The target is a lipocalin-like domain-containing protein from Hymenobacter.

Target sequence, possibly a single domain: MKPAFTLLTLLLVFLSASCKKEEVDALPKATQEGKNTMGCLVNGKAWKPYEAPKLGAGDPFNVYWRVGNGRIRLTMFFDRQTDGDASAIYIYVPDISSPGLIELNQPANPMLTSANPSYGSYIDTQSAPDITYLTGPTAIGQLNITRFDTTARIVSGTFNFTGRAANGSAVQVTEGRFDMRLERR

Starting minibinder: MKRFRSIFSRRKFDDPEEYEKVKRAIDELAESPEGFSPYDIPRLRIYAADDDELLELLESVLESLQ

Co-folded model of the target and the binder:
């Protein structure tokens, strides 16, 4: 009796861990070579940029830096427009000079200009109207830039955050990784 | 604005018609902000970011909507 119950409990734990591994295994590797890869989990489900191949479709990757007010500003916009799962991830850093850890814990407003602090967001474009989930004092995250190289044109890193919408609902963005070619604008 | 997404294809911003399309979208934001969502604003910033004049115009418009 006890051995059979213990075996069943271990099997259930194994099956659950295997499901999480499958979602993580669907994500690109965390490389630093400019491979134009990005992925994360959104509430535990694999998420990657996607735009259906059709006339007029846009590029689902938009990663660039520019100088503003004497600071290097990094913008990363990732767009996933699929049937039944339309959303985007936007990450902004107003002052980046080197690789390192950046806290995503200050209030942000995506309707503001470049005056925002560092923040992340998940935008549900499946809903009408769109629902925007933002990092802030009660929905925090981290962005770890592992490479920022304007000569080689590469930005790479990892991230995780909680986003919170105006109605109080939240989204968990985890296992974030990107290895992007970087444009100057 | 007929098709916000179709206006902002990945064409390079060395096309004078692209400049005018971005400027028109910013003007529309000023006149009819209710037709724009927080998803549209980051995309508009992406297209305006290559031109300091357009980015300053966008920032001014957004500031006026606060």
């Amino acid at each position: 009796m006890k051995p059979a119950f213990t075996l069943l409990t271990l099997l259930l734990v194994f099956l659950s861990a295997s499901c999480k591994k499958e979602e993580v295994d669907a994500l690109p590797k965390a490389t630093q070579e400019g491979k134009n890869t990005m992925g994360c989990l959104v509430n535990g489900k694999a998420w990657k940029p996607y735009e259906a191949p059709k006339l007029g479709a846009g590029d689902p990757f938009n990663v660039y830096w520019r100088v503003g007010n004497g600071r290097i500003r990094l913008t990363m916009f990732f767009d996933r427009q699929t049937d039944g799962d339309a959303s985007a991830i936007y990450i902004y850093v107003p002052d980046i000079s080197s690789p390192g850890l950046i806290e995503l814990n200050q209030p942000a407003n995506p309707m503001l200009t470049s005056a925002n602090p560092s923040y992340g967001s998940y935008i549900d474009t499946q809903s009408a109207p769109d629902i925007t989930y933002l990092t802030g004092p009660t929905a925090i995250g981290q962005l770890n830039i592992t490479r920022f190289d304007t000569t080689a044109r590469i930005v790479s890193g990892t991230f995780n955050f909680t986003g919170r919408a105006a109605n109080g609902s939240a989204v968990q963005v985890t296992e974030g990784r990107f290895d992007m070619r970087l444009e100057r604008r | 604005m007929k098709r916000f997404r179709s206006i902002f294809s990945r064409r390079k911003f060395d096309d004078p018609e692209e400049y005018e399309k971005v400027k028109r979208a910013i003007d529309e934001l000023a006149e009819s902000p209710e037709g724009f969502s927080p998803y549209d604003i980051p995309r508009l910033r992406i297209y305006a970011a290559d031109d300091d004049e357009l980015l300053e115009l966008l920032e001014s418009v957004l500031e006026s909507l606060q």

All structures and binding effects here are computed, based on how a structure prediction model judges the interface, and none is measured.

The first mutant is A49P+L55F. In the starting binder, our initial reference, Ala49 rests against target Arg185 and Leu55 grazes target Arg66. Predicted binding is greatly reduced, and the binder cannot be placed reliably. Proline probably disrupts helix 3, where residue 49 sits, though the swaps are not separated.

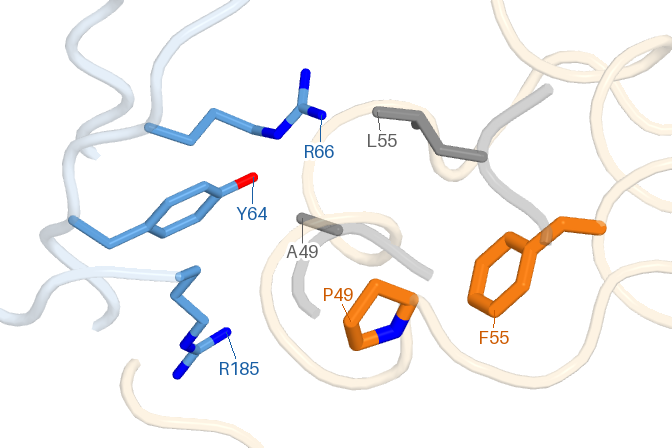
A49P+L55F overlaid on the earlier pose near target Tyr64, Arg66 and Arg185, with old side chains gray, new ones orange and target residues blue. Throughout, dashed lines are the polar contacts of just the one model drawn; the discussion ignores those that don't recur across predictions.

In R5Y+I46V+A49P, binder Arg5 has no stable contact, while Ile46 lies against target Asn62 and Phe77 and Ala49 against Arg185. The modelled interface deteriorates sharply, again without a dependable pose. Pro49 is the common suspect, but valine may also be too short at 46.

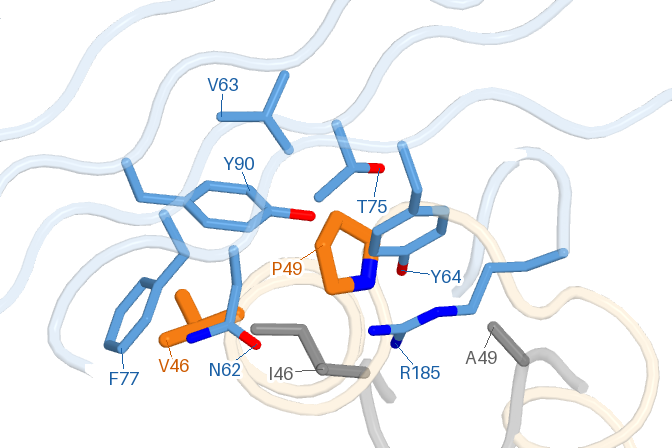
I46V and A49P overlaid on the earlier pose near target Asn62, Phe77 and Arg185.

Y39R+L55H changes the binder's lightly engaged Leu55 along with Tyr39, which nestles among target Phe77, Asp79, Ala88, Ile123 and Thr125 and hydrogen-bonds to Asp79. This mutant comes out far behind in the prediction, with no trustworthy pose. Arginine could in principle pair with Asp79, but likely fits the largely nonpolar surroundings poorly.

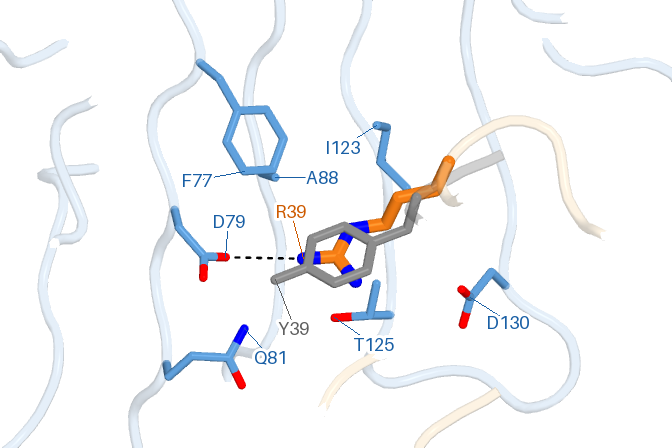
Y39R beside target Phe77, Asp79 and Ile123.

S37N+P38L+E63Q involves binder Ser37, hydrogen-bonded to target Asp130, and Pro38, seated against target Pro110, Met111 and Thr132. Glu63 has no lasting partner. The set is predicted to be strongly deleterious and leaves the pose uncertain. Serine followed by proline is a good way to start a helix, so larger residues may disturb both the start of helix 3 and its fit.

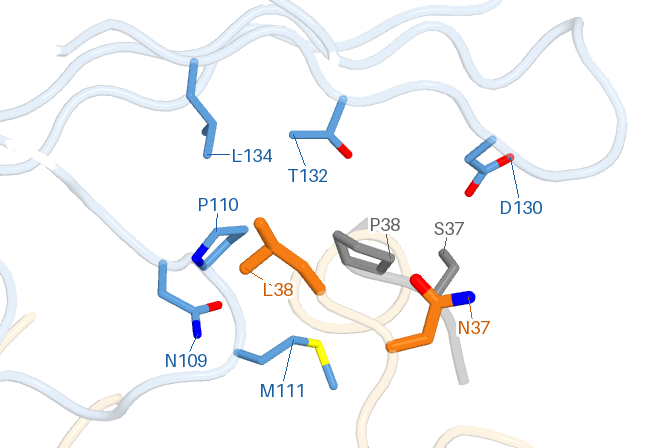
P38L and S37N overlaid on the earlier pose near target Pro110, Met111 and Asp130.

A49S+L55D returns to the binder residues beside target Arg185 and Arg66. The modelled interaction gets stronger, and this becomes the reference. Ser49 hydrogen-bonds to Arg185, touches target Tyr64 and makes a backbone hydrogen bond to Arg66, while Asp55 forms a salt bridge with Arg66. Offering polar partners to these arginines plausibly helps, though either swap could be responsible.

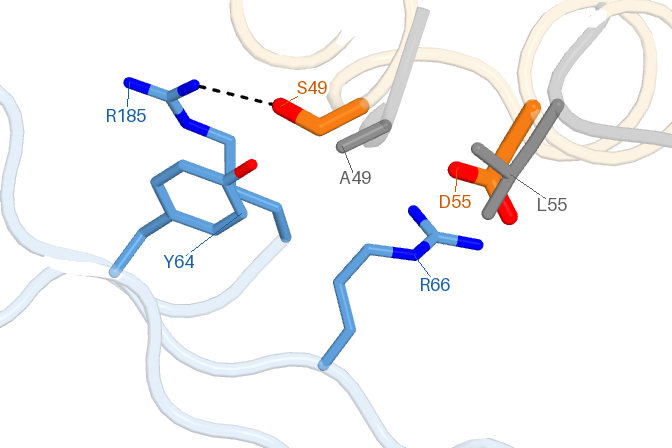
A49S+L55D with target Tyr64, Arg66 and Arg185.

Y39S+E59N removes the binder's Tyr39 ring from its site by target Phe77 and alters Glu59, which contacts target Thr113 and hydrogen-bonds to Ser114. Predicted binding drops steeply, and no reliable pose emerges. Serine keeps a hydroxyl but presumably cannot fill the ring's space, and shortening residue 59 may add to the loss.

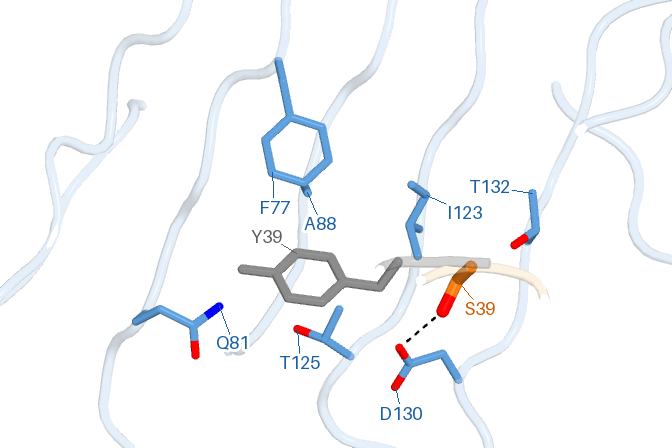
Y39S near target Phe77, Ala88 and Ile123.

With F8I+D55F, the binder changes at Phe8, which brushes target Gly56, and at Asp55, a salt-bridge partner of target Arg66. The pair is predicted to be neutral, so the reference stays. Ile8 makes no persistent contact, and Phe55 lies against Arg66. The salt bridge therefore looks replaceable, and Pro49 becomes the likelier problem in the first mutant.

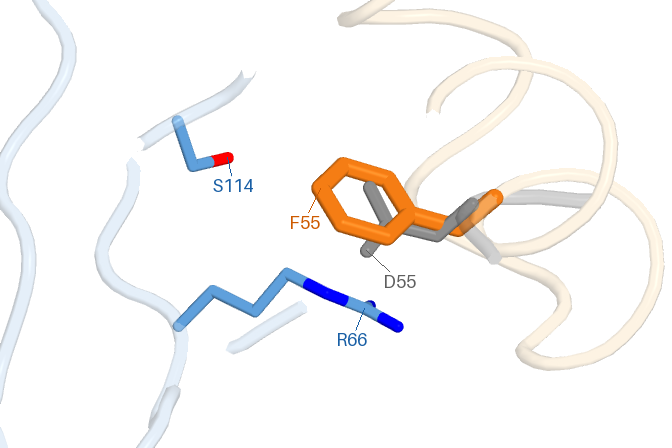
D55F beside target Arg66 and Ser114.

V22T+D50K alters binder Val22, which has no steady partner, and Asp50, salt-bridged to target Arg185. The modelled interface improves, and both swaps are carried forward. Thr22 stays out of contact and Lys50 leans on Arg185, while binder Tyr39 and Arg45 lose some packing against target Asp79 and Thr113. The contacts do not explain this gain.

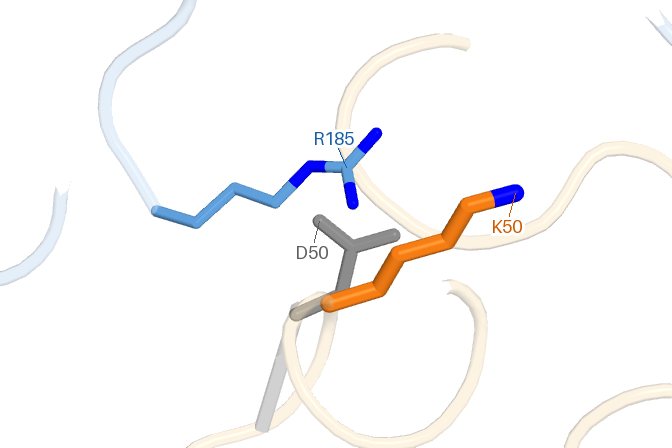
D50K next to target Arg185.

In I46N+D52Y, binder Ile46 starts against target Asn62 and Phe77, its backbone bonded to Arg185, and Asp52 is salt-bridged to target Arg66. The mutant falls behind in the prediction. Asn46 keeps those contacts and adds hydrogen bonds to Asn62 and Arg185, but Tyr52 only skims Arg66. The new bonds apparently cannot offset the lost charge pair, the lost hydrophobic bulk, or both.

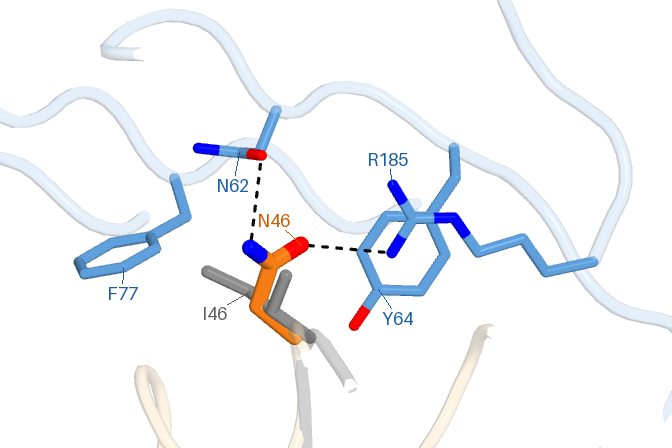
I46N among target Asn62, Tyr64, Phe77 and Arg185.

Y39A+I46Q replaces two binder residues that both touch target Phe77. The modelled interaction gets much weaker. Ala39 retains only target Ile123, and Gln46 trades its former contacts for a hydrogen bond to the backbone of target Asp59. Losing both nonpolar contacts with Phe77 is a likely cause.

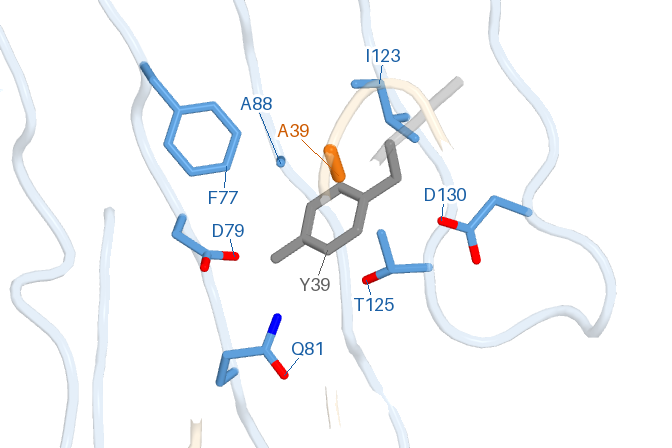
Y39A near target Phe77, Asp79 and Ile123.

D52E+D55S+Q66P changes both binder aspartates paired with target Arg66, plus the terminal Gln66, which touches target Leu112. Predicted binding is reduced. Glu52 and Pro66 find no stable partners, Ser55 hydrogen-bonds to Arg66, and binder Ser49 and Lys50 lose contacts too. Giving up both salt bridges may be too costly, and the longer glutamate does not stand in for Asp52.

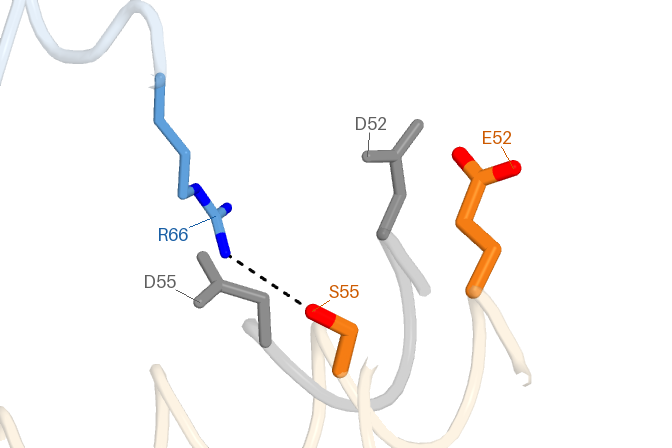
D55S and D52E around target Arg66.

I46M+L62F concerns binder Ile46, against target Asn62 and Phe77, and Leu62, against target Leu112 and Thr113. The combination is predicted to be deleterious. Phe62 additionally reaches target Met111, but Met46 no longer touches Phe77. This suggests that shape matters at 46 as well as hydrophobicity, although Phe62 may share the blame.

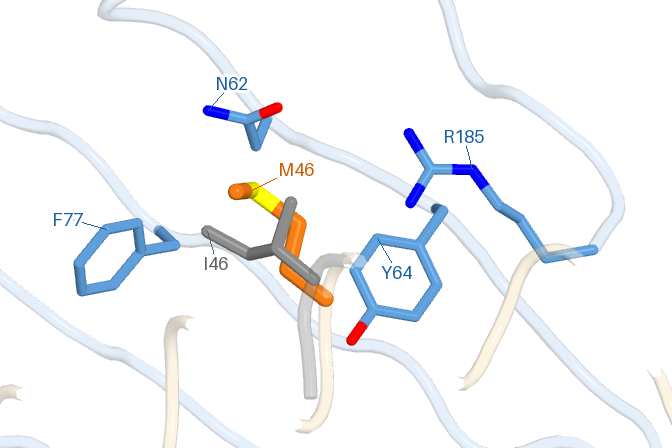
I46M with target Asn62, Tyr64, Phe77 and Arg185.

I46V+S49A trims binder Ile46, next to target Phe77, and removes the Ser49 hydroxyl from beside target Arg185. The modelled interface deteriorates badly and the pose shifts. Val46 keeps only target Asn62, and binder residues 46, 49 and 50 all lose Arg185. The two small deletions may together loosen this end of helix 3.

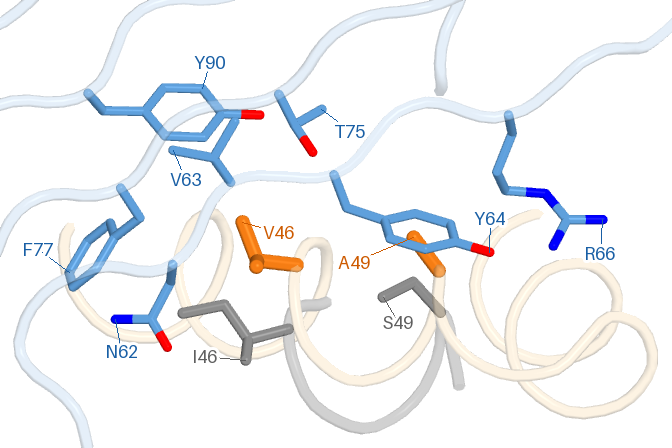
I46V+S49A near target Asn62, Tyr64, Arg66 and Phe77.

In R5N+P42Q+R45I, binder Arg5 has no regular contact, Pro42 sits against target Phe77 and Tyr90, and Arg45 only skirts target Tyr64, Tyr90 and the Leu112 to Ser114 loop. This mutant comes out far ahead in the prediction and becomes the reference. Gln42 keeps both aromatic contacts and adds a hydrogen bond to target Ser121, Ile45 settles on Thr113, and Asn5 stays uninvolved. Binder Ile46 and Leu58 gain contacts with Tyr64 and Thr113 respectively, while Glu59 loses some hold on the loop. Removing a proline within the helix and replacing a loosely held arginine could each help, but neither is tested alone.

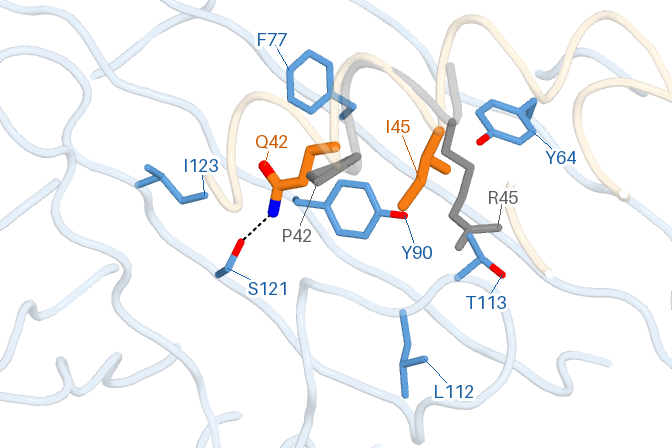
P42Q and R45I among target Phe77, Tyr90, Thr113 and Ser121.

Y19F+P38V changes binder Tyr19, which has no consistent contact, and Pro38, against target Pro110, Met111 and Thr132. Predicted binding is essentially unchanged, so neither swap is kept. Phe19 remains out of contact, and Val38 touches Pro110 and Ile123. Proline thus seems dispensable here, and the earlier S37N+P38L+E63Q result may reflect leucine's size or the accompanying swaps.

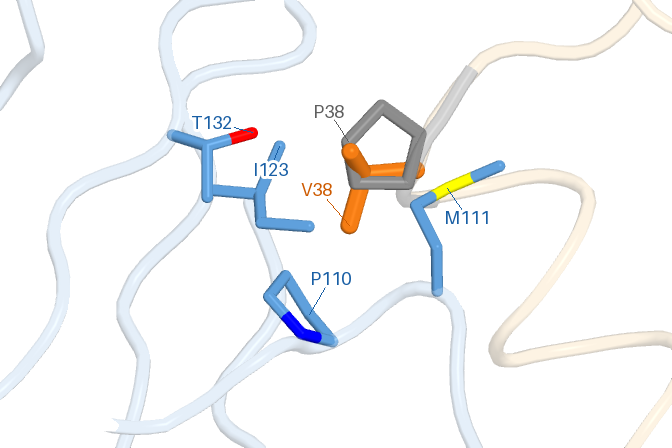
P38V with target Pro110, Met111, Ile123 and Thr132.

The best design overall carries R5N+V22T+P42Q+R45I+A49S+D50K+L55D. Its interface is confidently modelled, and its predicted binding is much better than the starting design's.

Final sequence: MKRFNSIFSRRKFDDPEEYEKTKRAIDELAESPEGFSPYDIQRLIIYASKDDELDELLESVLESLQ

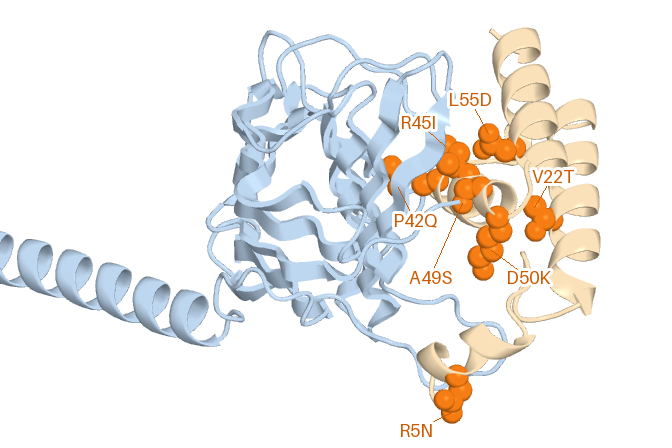
The final complex, with the target pale blue, the binder pale orange and side chains that differ from the start as orange spheres.

For this target, the predictions favor a binder whose helix 3 covers the strand surface around target Phe77. Binder Tyr39 supplies a ring and hydrogen bonds to target Asp79 and Gln81, and Ile46 supplies a branched hydrophobic side chain against Asn62, Tyr64 and Phe77. Every mutant that changes either residue is predicted to be worse, though always alongside other swaps. Between them, the favored pairing is Gln42, reaching target Ser121, with a nonpolar Ile45 on target Thr113.

At one end of this helix, the models favor keeping binder Ser37 by target Asp130 and a compact proline or valine at 38. At the other, they favor a small polar Ser49 by target Arg185 and Asp52 on target Arg66, while position 55 accepts aspartate or phenylalanine. Binder Leu58, Glu59, Leu62 and Gln66 complete the interface along the target's Asn109 to Ser114 loop. The predictions argue against proline at 49, losing the ring at 39, giving up the isoleucine at 46, and removing both salt bridges to Arg66 at once.